# Shaping a nanobody against a bacterial DUF4160 protein

The starting design is a 126-residue nanobody (VHH) that has no well-defined resting place on its target, a bacterial DUF4160 domain-containing protein.

Target sequence: MPTILNINGFRFVIWPSDHEPPHVHVFKGKGEAKVYIGSGEMAPSFVLIHDLTKREARQIWDIVAEHQNQLLNAWEGIHGNLDN

Starting design: QVQLVESGGGPVEAGGSLRLSCAASGRASSLQQFAWFRQAPGKEREFLSVLNWKTGSTSIADSVKGRFTMSRDPAKITVYLQMNGLKPEDTAVYYCAAISIPFVFAERLSRYFDDWGQGTQVTVSS

Modelled complex:
Amino acid sequence: MPTILNINGFRFVIWPSDHEPPHVHVFKGKGEAKVYIGSGEMAPSFVLIHDLTKREARQIWDIVAEHQNQLLNAWEGIHGNLDN
Amino acid sequence: QVQLVESGGGPVEAGGSLRLSCAASGRASSLQQFAWFRQAPGKEREFLSVLNWKTGSTSIADSVKGRFTMSRDPAKITVYLQMNGLKPEDTAVYYCAAISIPFVFAERLSRYFDDWGQGTQVTVSS
Repeated sequence: MPTILNINGFRFVIWPSDHEPPHVHVFKGKGEAKVYIGSGEMAPSFVLIHDLTKREARQIWDIVAEHQNQLLNAWEGIHGNLDN
Repeated sequence: QVQLVESGGGPVEAGGSLRLSCAASGRASSLQQFAWFRQAPGKEREFLSVLNWKTGSTSIADSVKGRFTMSRDPAKITVYLQMNGLKPEDTAVYYCAAISIPFVFAERLSRYFDDWGQGTQVTVSS
């Protein structure tokens, strides 16, 4: 299970089996979220949230926005062709 | 925070149309989203539609897709819910809500919405 980021107790995971627009799964304790990563002009957006507080949701969004390029690169590395 | 005021509800005959308005005021973020929910007597609050304020893009619940559409007027800082082909089961109090974290769909996510209007009654008679 490839964890891409581990920040403030949140684990950000990209599944090899996912087929939808680039997204990341986020886990903390019982909490879970799925977030479309977005791209340059397009901000991240939540697809689902379970057992996370409003504050935790804001923190997750901020982290995804801050690391958007890193997460997109990881998505491409897992699901697309890698160019050196 | 935003203040929200809904209007445009009222009685309507089955098959008819209504347009609800939600006027917003106060501080809005560039990530602001607005949503319509409804609540029939004795039922849970139901998500209908969400609009991203910056882009104007919308998502609509399957239960009302094809009949309801959401739109905005940026000049008036107002969002709308156009309701066509109304049925008695659409009878409910309709609420406008606002949140500053973008969601694709807001089903079962009402607790994350920061601001709510007082609601407007829609009553559809046969």

Every structure and outcome here reflects a computer's prediction of the interface, not a bench measurement. Each mutant is compared with the parent, meaning the best design so far. Residues are numbered sequentially along each chain, not by an antibody scheme.

## 1. R111E

If you try R111E in the binder's CDR3 loop, what would you anticipate for binding? Essentially no predicted change. The mutation reverses a charge, but the binder finds no settled position with either Arg111 or Glu111, so there are no contacts to interpret. The parent stays.

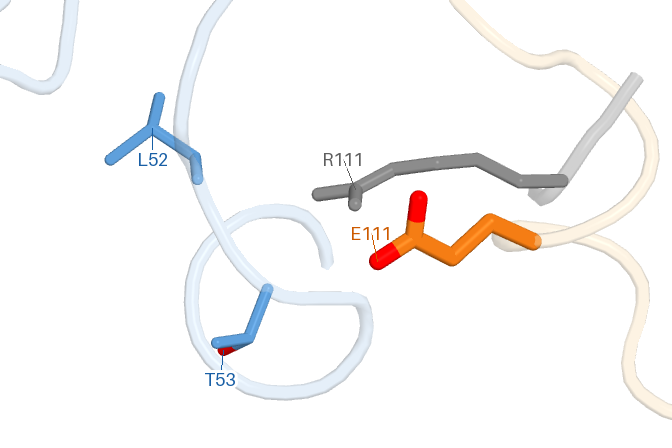
R111E, with the old side chain in gray, the new one in orange, and target Leu52 and Thr53 in blue. Only one of the repeated predictions is pictured each time, with dashes for its possible hydrogen bonds; the description keeps to bonds found in a majority of the models.

## 2. I101V

Would the binder bind better or worse after I101V? Worse, according to the prediction. Valine shortens this CDR3 side chain by one carbon. Neither version docks reliably, so contacts cannot explain the decline, and Ile101 is kept.

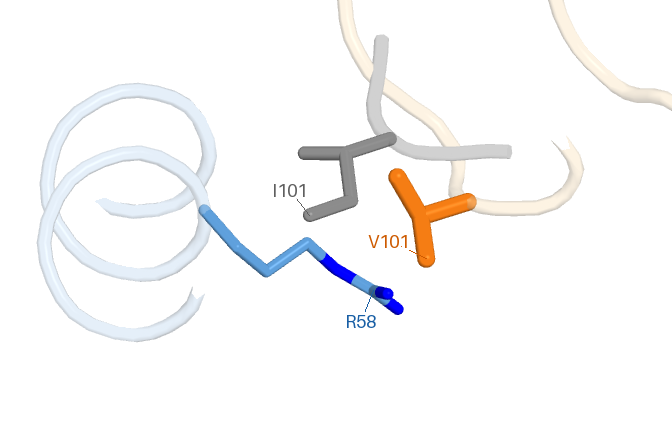
I101V near target Arg58, with the old binder laid onto the new pose.

## 3. D114W

Is D114W worth synthesizing if your goal is tighter binding? No, it is predicted to bind worse. A small acidic residue in CDR3 becomes a bulky aromatic one. The binder's placement is uncertain before and after, which leaves the cause open.

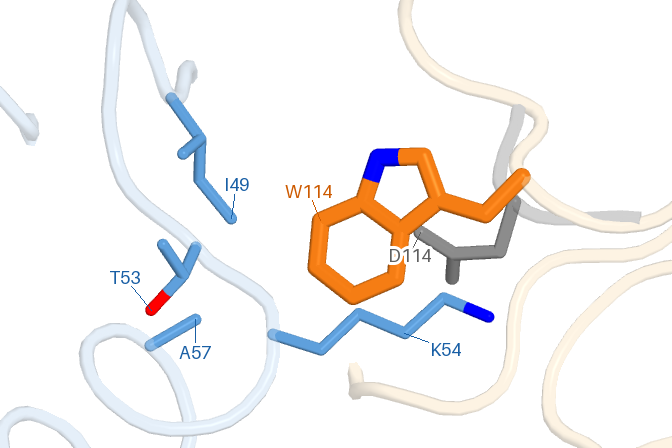
D114W near target Ile49, Thr53, Lys54 and Ala57, with the old binder superimposed on the new pose.

## 4. L109Y

Is L109Y something you would regret ordering? No, predicted binding improves greatly. With Leu109 in CDR3 the binder has no clear pose, whereas Tyr109 rests against target Leu48 and Ile49 and forms a hydrogen bond to the Ile49 backbone.

Tyrosine seems to suit this target strand because its ring can cover nonpolar side chains while its hydroxyl can reach a polar backbone group. This mutant becomes the parent.

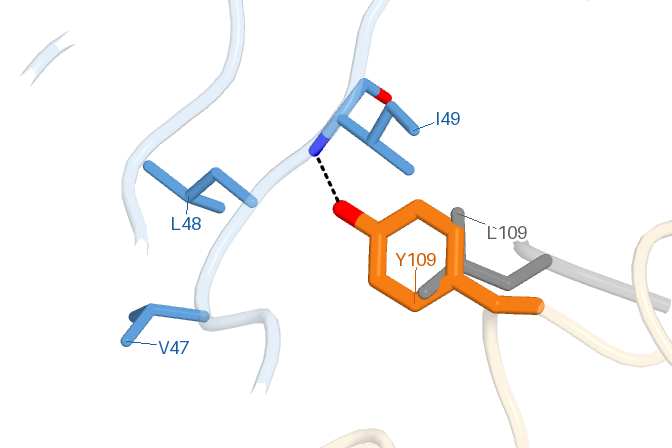
L109Y beside target Val47, Leu48 and Ile49.

## 5. I101V

What would you expect from I101V now that Tyr109 is in place? About the same computed binding. Binder Ile101 touches Ala57, Arg58 and Trp61 on a target helix. Val101 keeps Arg58 and Trp61 but trades Ala57 for Phe46, apparently an even exchange, so Ile101 stays. The same mutation is unfavorable in the starting design, a reminder that an outcome depends on the parent.

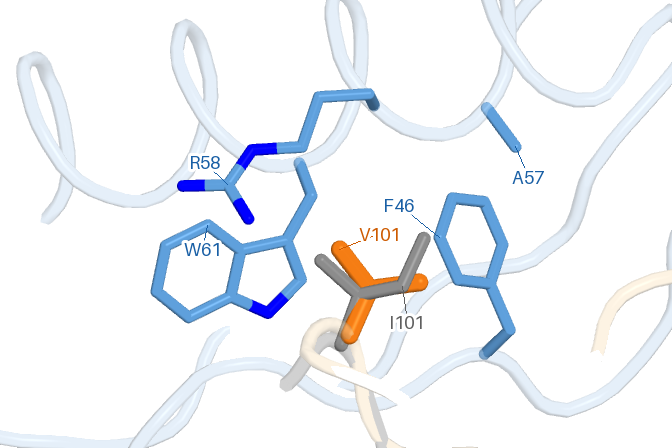
I101V among target Phe46, Ala57, Arg58 and Trp61.

## 6. F103I

Would the binder hold on more or less tightly after F103I? Far less tightly, in the prediction. Both Phe103 and Ile103 in CDR3 lie against target Phe46, so the contact alone does not explain the drop. Isoleucine branches right next to the backbone, and that shape may fit poorly here.

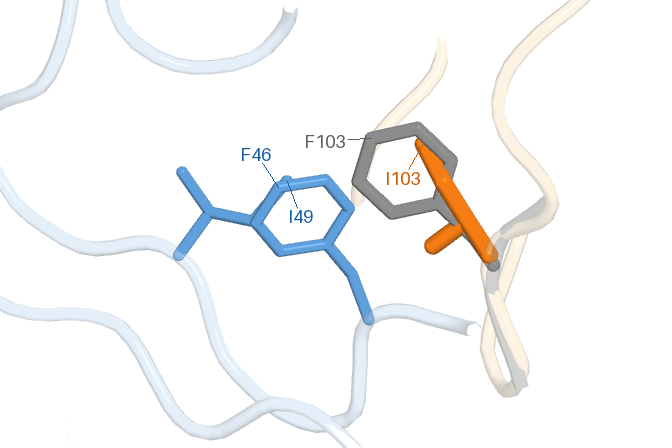
F103I next to target Phe46 and Ile49.

## 7. P102D

For tighter binding, is P102D worth making? No, it is expected to bind far worse. Pro102 in CDR3 nestles against target Ser45 and Trp61, and its backbone hydrogen-bonds to that of Phe46. With Asp102 the binder loses its defined placement, perhaps because burying a charge beside the tryptophan is costly.

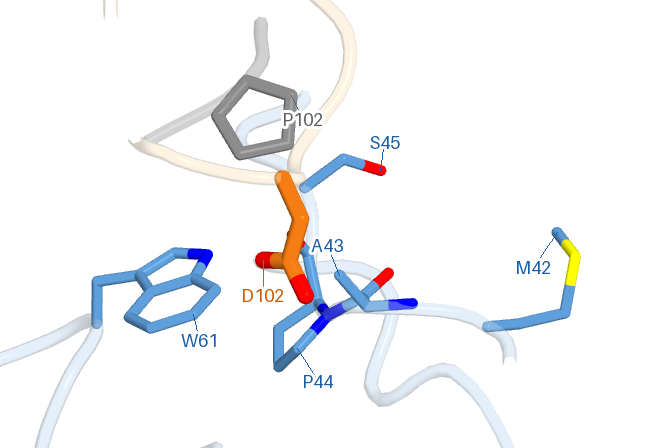
P102D laid onto the earlier design's pose, with target Met42, Ala43, Pro44, Ser45 and Trp61.

## 8. F103L

Would you regret ordering F103L? No, modelled binding improves. Leu103 retains the contact that Phe103 makes with target Phe46, and the backbone of binder Arg111 gains a hydrogen bond to target Lys54.

Leucine is smaller than phenylalanine and branches farther from the backbone than isoleucine, which may let the loop settle more comfortably. F103L joins L109Y in the parent.

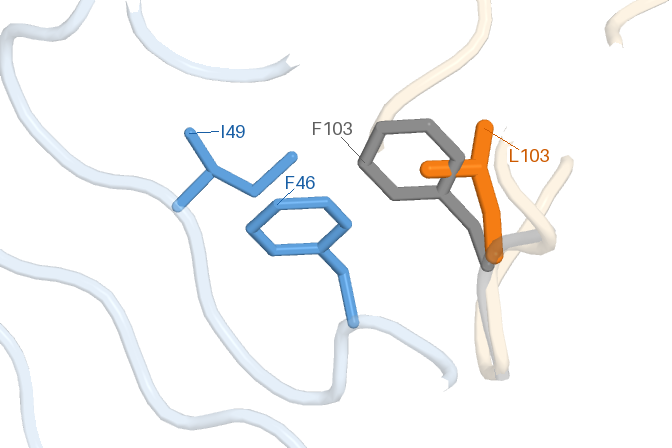
F103L next to target Phe46 and Ile49.

## 9. I101L

If you try I101L, what outcome would you anticipate? A large decline in predicted binding. Leu101 meets the same target residues as Ile101 does in this parent: Phe46, Ala57, Arg58 and Trp61. However, the hydrogen bond from the binder's Arg111 backbone to target Lys54 disappears.

Isoleucine and valine both branch at the beta carbon and perform alike in the docked binder, so that branching may help position the loop.

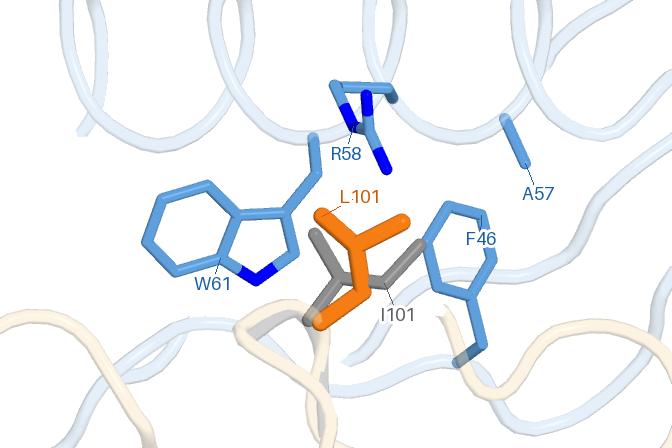
I101L among target Phe46, Ala57, Arg58 and Trp61.

## 10. L103N

Would binding be better or worse after L103N? Much worse, as computed. Binder Leu103 leans on target Phe46, while the Asn103 mutant has no dependable pose. Asparagine resembles leucine in outline but is polar, suggesting that this position needs a hydrophobic surface as well as a suitable shape.

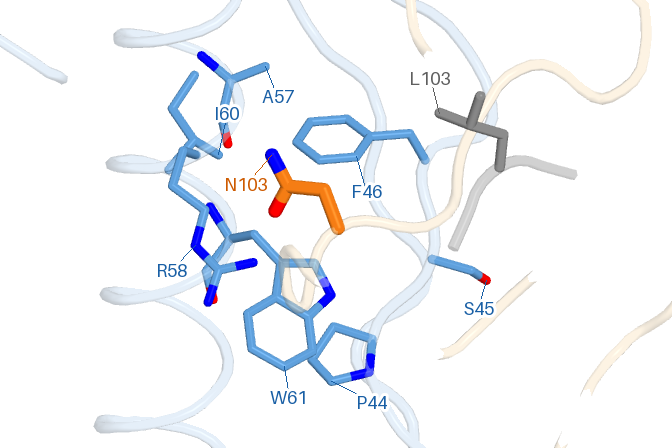
L103N laid onto the earlier design's pose, with target Pro44, Ser45, Phe46, Ala57, Arg58, Ile60 and Trp61.

## 11. Y109L

Is Y109L worth synthesizing for a tighter hold? No, its predicted binding is far worse. Restoring the binder's original leucine keeps a contact with target Ile49 and exchanges Leu48 for Phe46, but removes the hydrogen bond to the Ile49 backbone. Nonpolar contact alone apparently cannot replace what tyrosine offers.

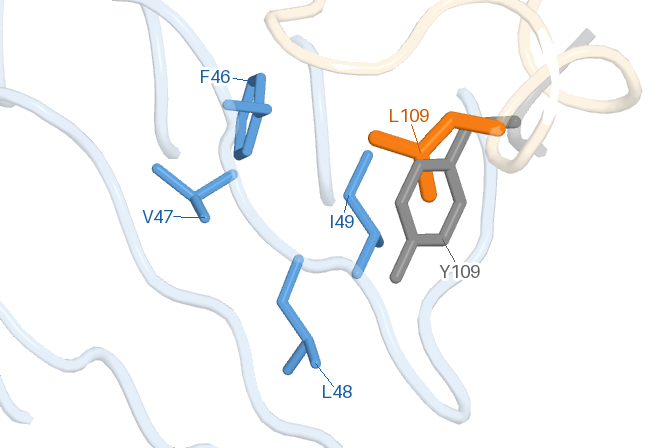
Y109L beside target Phe46, Val47, Leu48 and Ile49.

## 12. V104P

Is V104P an order you would regret? Probably, since modelled binding falls sharply. Val104 in CDR3 touches target Tyr36, Ser45, Phe46 and Val47, and shares a backbone hydrogen bond with Phe46. The Pro104 mutant no longer docks convincingly. Proline lacks a backbone NH and restricts the chain's shape, so it likely disrupts pairing with the target strand.

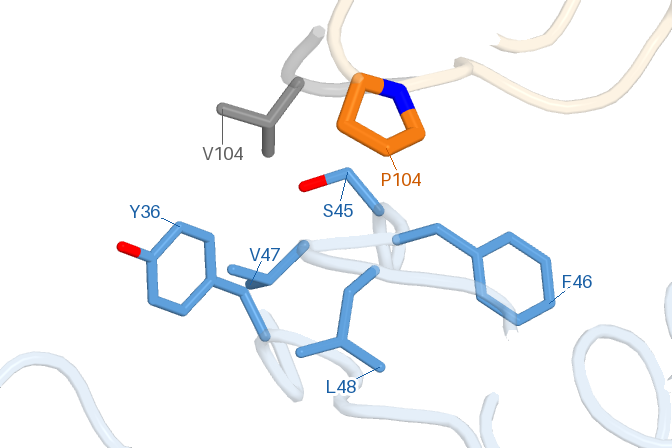
V104P with target Tyr36, Ser45, Phe46, Val47 and Leu48.

## 13. P102G

What would you expect P102G to do to binding? The prediction is an improvement. Gly102 gives up proline's contacts with target Ser45 and Trp61 but keeps the backbone hydrogen bond with Phe46. Binder Ile101 also loses touch with target Ala57.

Lost contacts do not account for a gain. Glycine may ease strain or crowding without bringing in a charge as aspartate does. P102G is carried forward with F103L and L109Y.

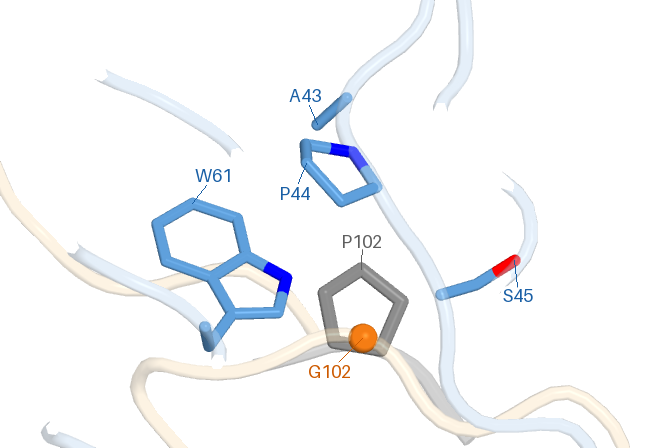
P102G near target Ala43, Pro44, Ser45 and Trp61.

## 14. Y109I

Does the binder do better or worse with Y109I? It is predicted to bind far worse. Tyr109 covers target Leu48 and Ile49 and bonds to the Ile49 backbone, whereas Ile109 leaves the binder's position unresolved. Like leucine, isoleucine lacks both ring and hydroxyl, a plausible reason for the loss.

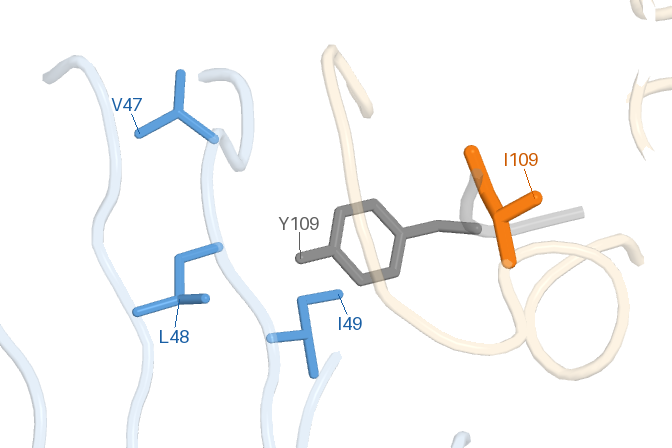
Y109I beside target Val47, Leu48 and Ile49.

## 15. Y109D

If tighter binding is your goal, should you make Y109D? No, computed binding is much weaker. Tyrosine's packing on target Leu48 and Ile49 and its hydrogen bond give way to an uncertain pose. Aspartate is polar, but probably too short and too highly charged for this nonpolar patch.

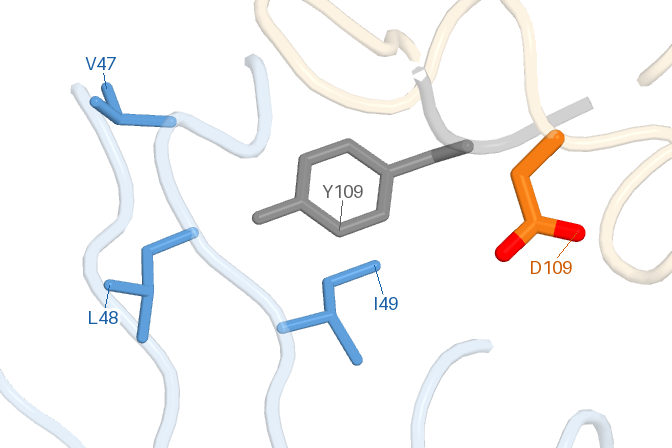
Y109D beside target Val47, Leu48 and Ile49.

## 16. K54H

Would ordering K54H be cause for regret? Not really, as predicted binding is about the same. The binder's own Lys54, in CDR2, touches target Glu41 and hydrogen-bonds to its backbone. His54 makes no consistent contact, so this link to a target loop appears to contribute little. The parent keeps its lysine.

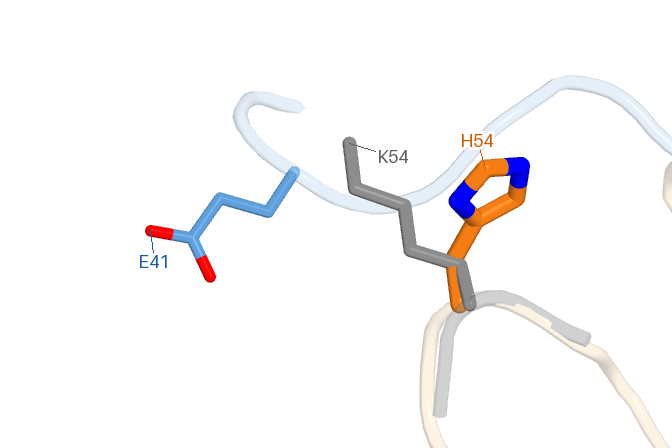
The binder mutation K54H near target Glu41.

## 17. S30H

If you try S30H, what would you anticipate? Essentially no change in modelled binding. Ser30 in CDR1 only grazes target Arg58, and the larger His30 finds no lasting partner. The position seems peripheral, and the serine stays.

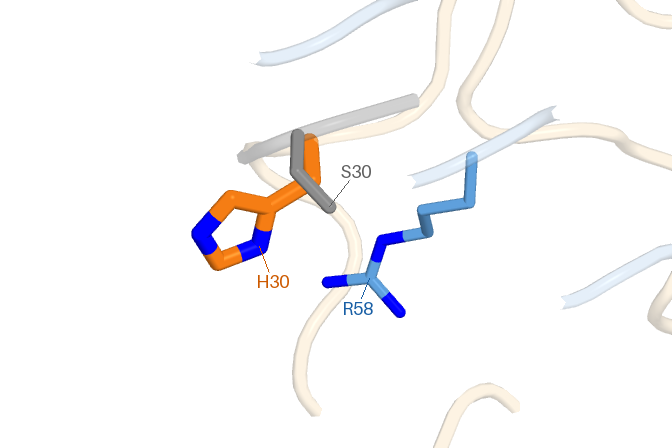
S30H near target Arg58.

## The final design

The best design is P102G+F103L+L109Y, with all its mutations in CDR3. It is predicted to bind far better than the starting design, through a well-defined interface.

Final sequence: QVQLVESGGGPVEAGGSLRLSCAASGRASSLQQFAWFRQAPGKEREFLSVLNWKTGSTSIADSVKGRFTMSRDPAKITVYLQMNGLKPEDTAVYYCAAISIGLVFAERYSRYFDDWGQGTQVTVSS

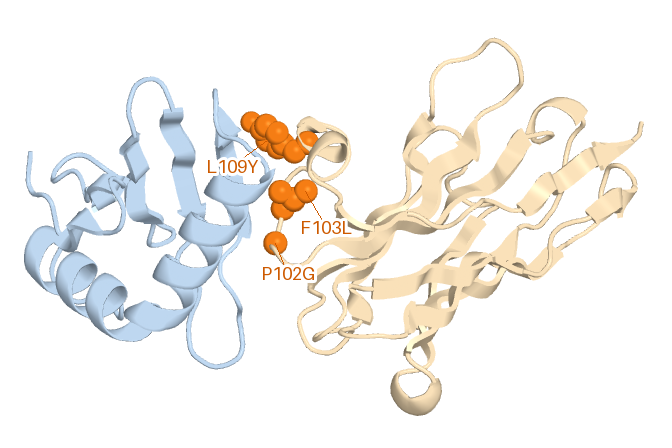
The whole final complex, with the target in pale blue, the binder in pale orange, and side chains that differ from the start as orange spheres.

## What this target wants from a binder

The predictions favor a CDR3 that pairs with the target strand from Ser45 to Ile49 while covering the neighboring helix. Binder Gly102 and Val104 form backbone hydrogen bonds with target Phe46, and binder Phe105 rests on target Val47. Binder Tyr112 spans target Ile49, Lys54 and Ala57 and bonds to the Leu52 backbone.

Along the helix, target Lys54 bonds to the backbones of binder Arg111 and Phe113, target Arg58 bonds to binder Ser100, and target Trp61 meets binder Gln32. Binder positions 32, 100, 105, 112 and 113 are untested, so their importance rests on contacts alone.

The clearest predicted preference is for tyrosine at binder position 109, where it combines aromatic packing with a hydrogen bond to the target backbone. Position 101 favors a beta-branched hydrophobic residue: isoleucine, or valine once the binder is docked. Position 103 favors leucine over phenylalanine, position 102 favors glycine over proline, and valine at 104 supplies both packing and backbone pairing.

The predictions argue against leucine at 101, aspartate at 102, isoleucine or asparagine at 103, proline at 104, and leucine, isoleucine or aspartate at 109. Above all, they discourage treating hydrophobic residues as interchangeable, since leucine and isoleucine have opposite fortunes at 101 and 103.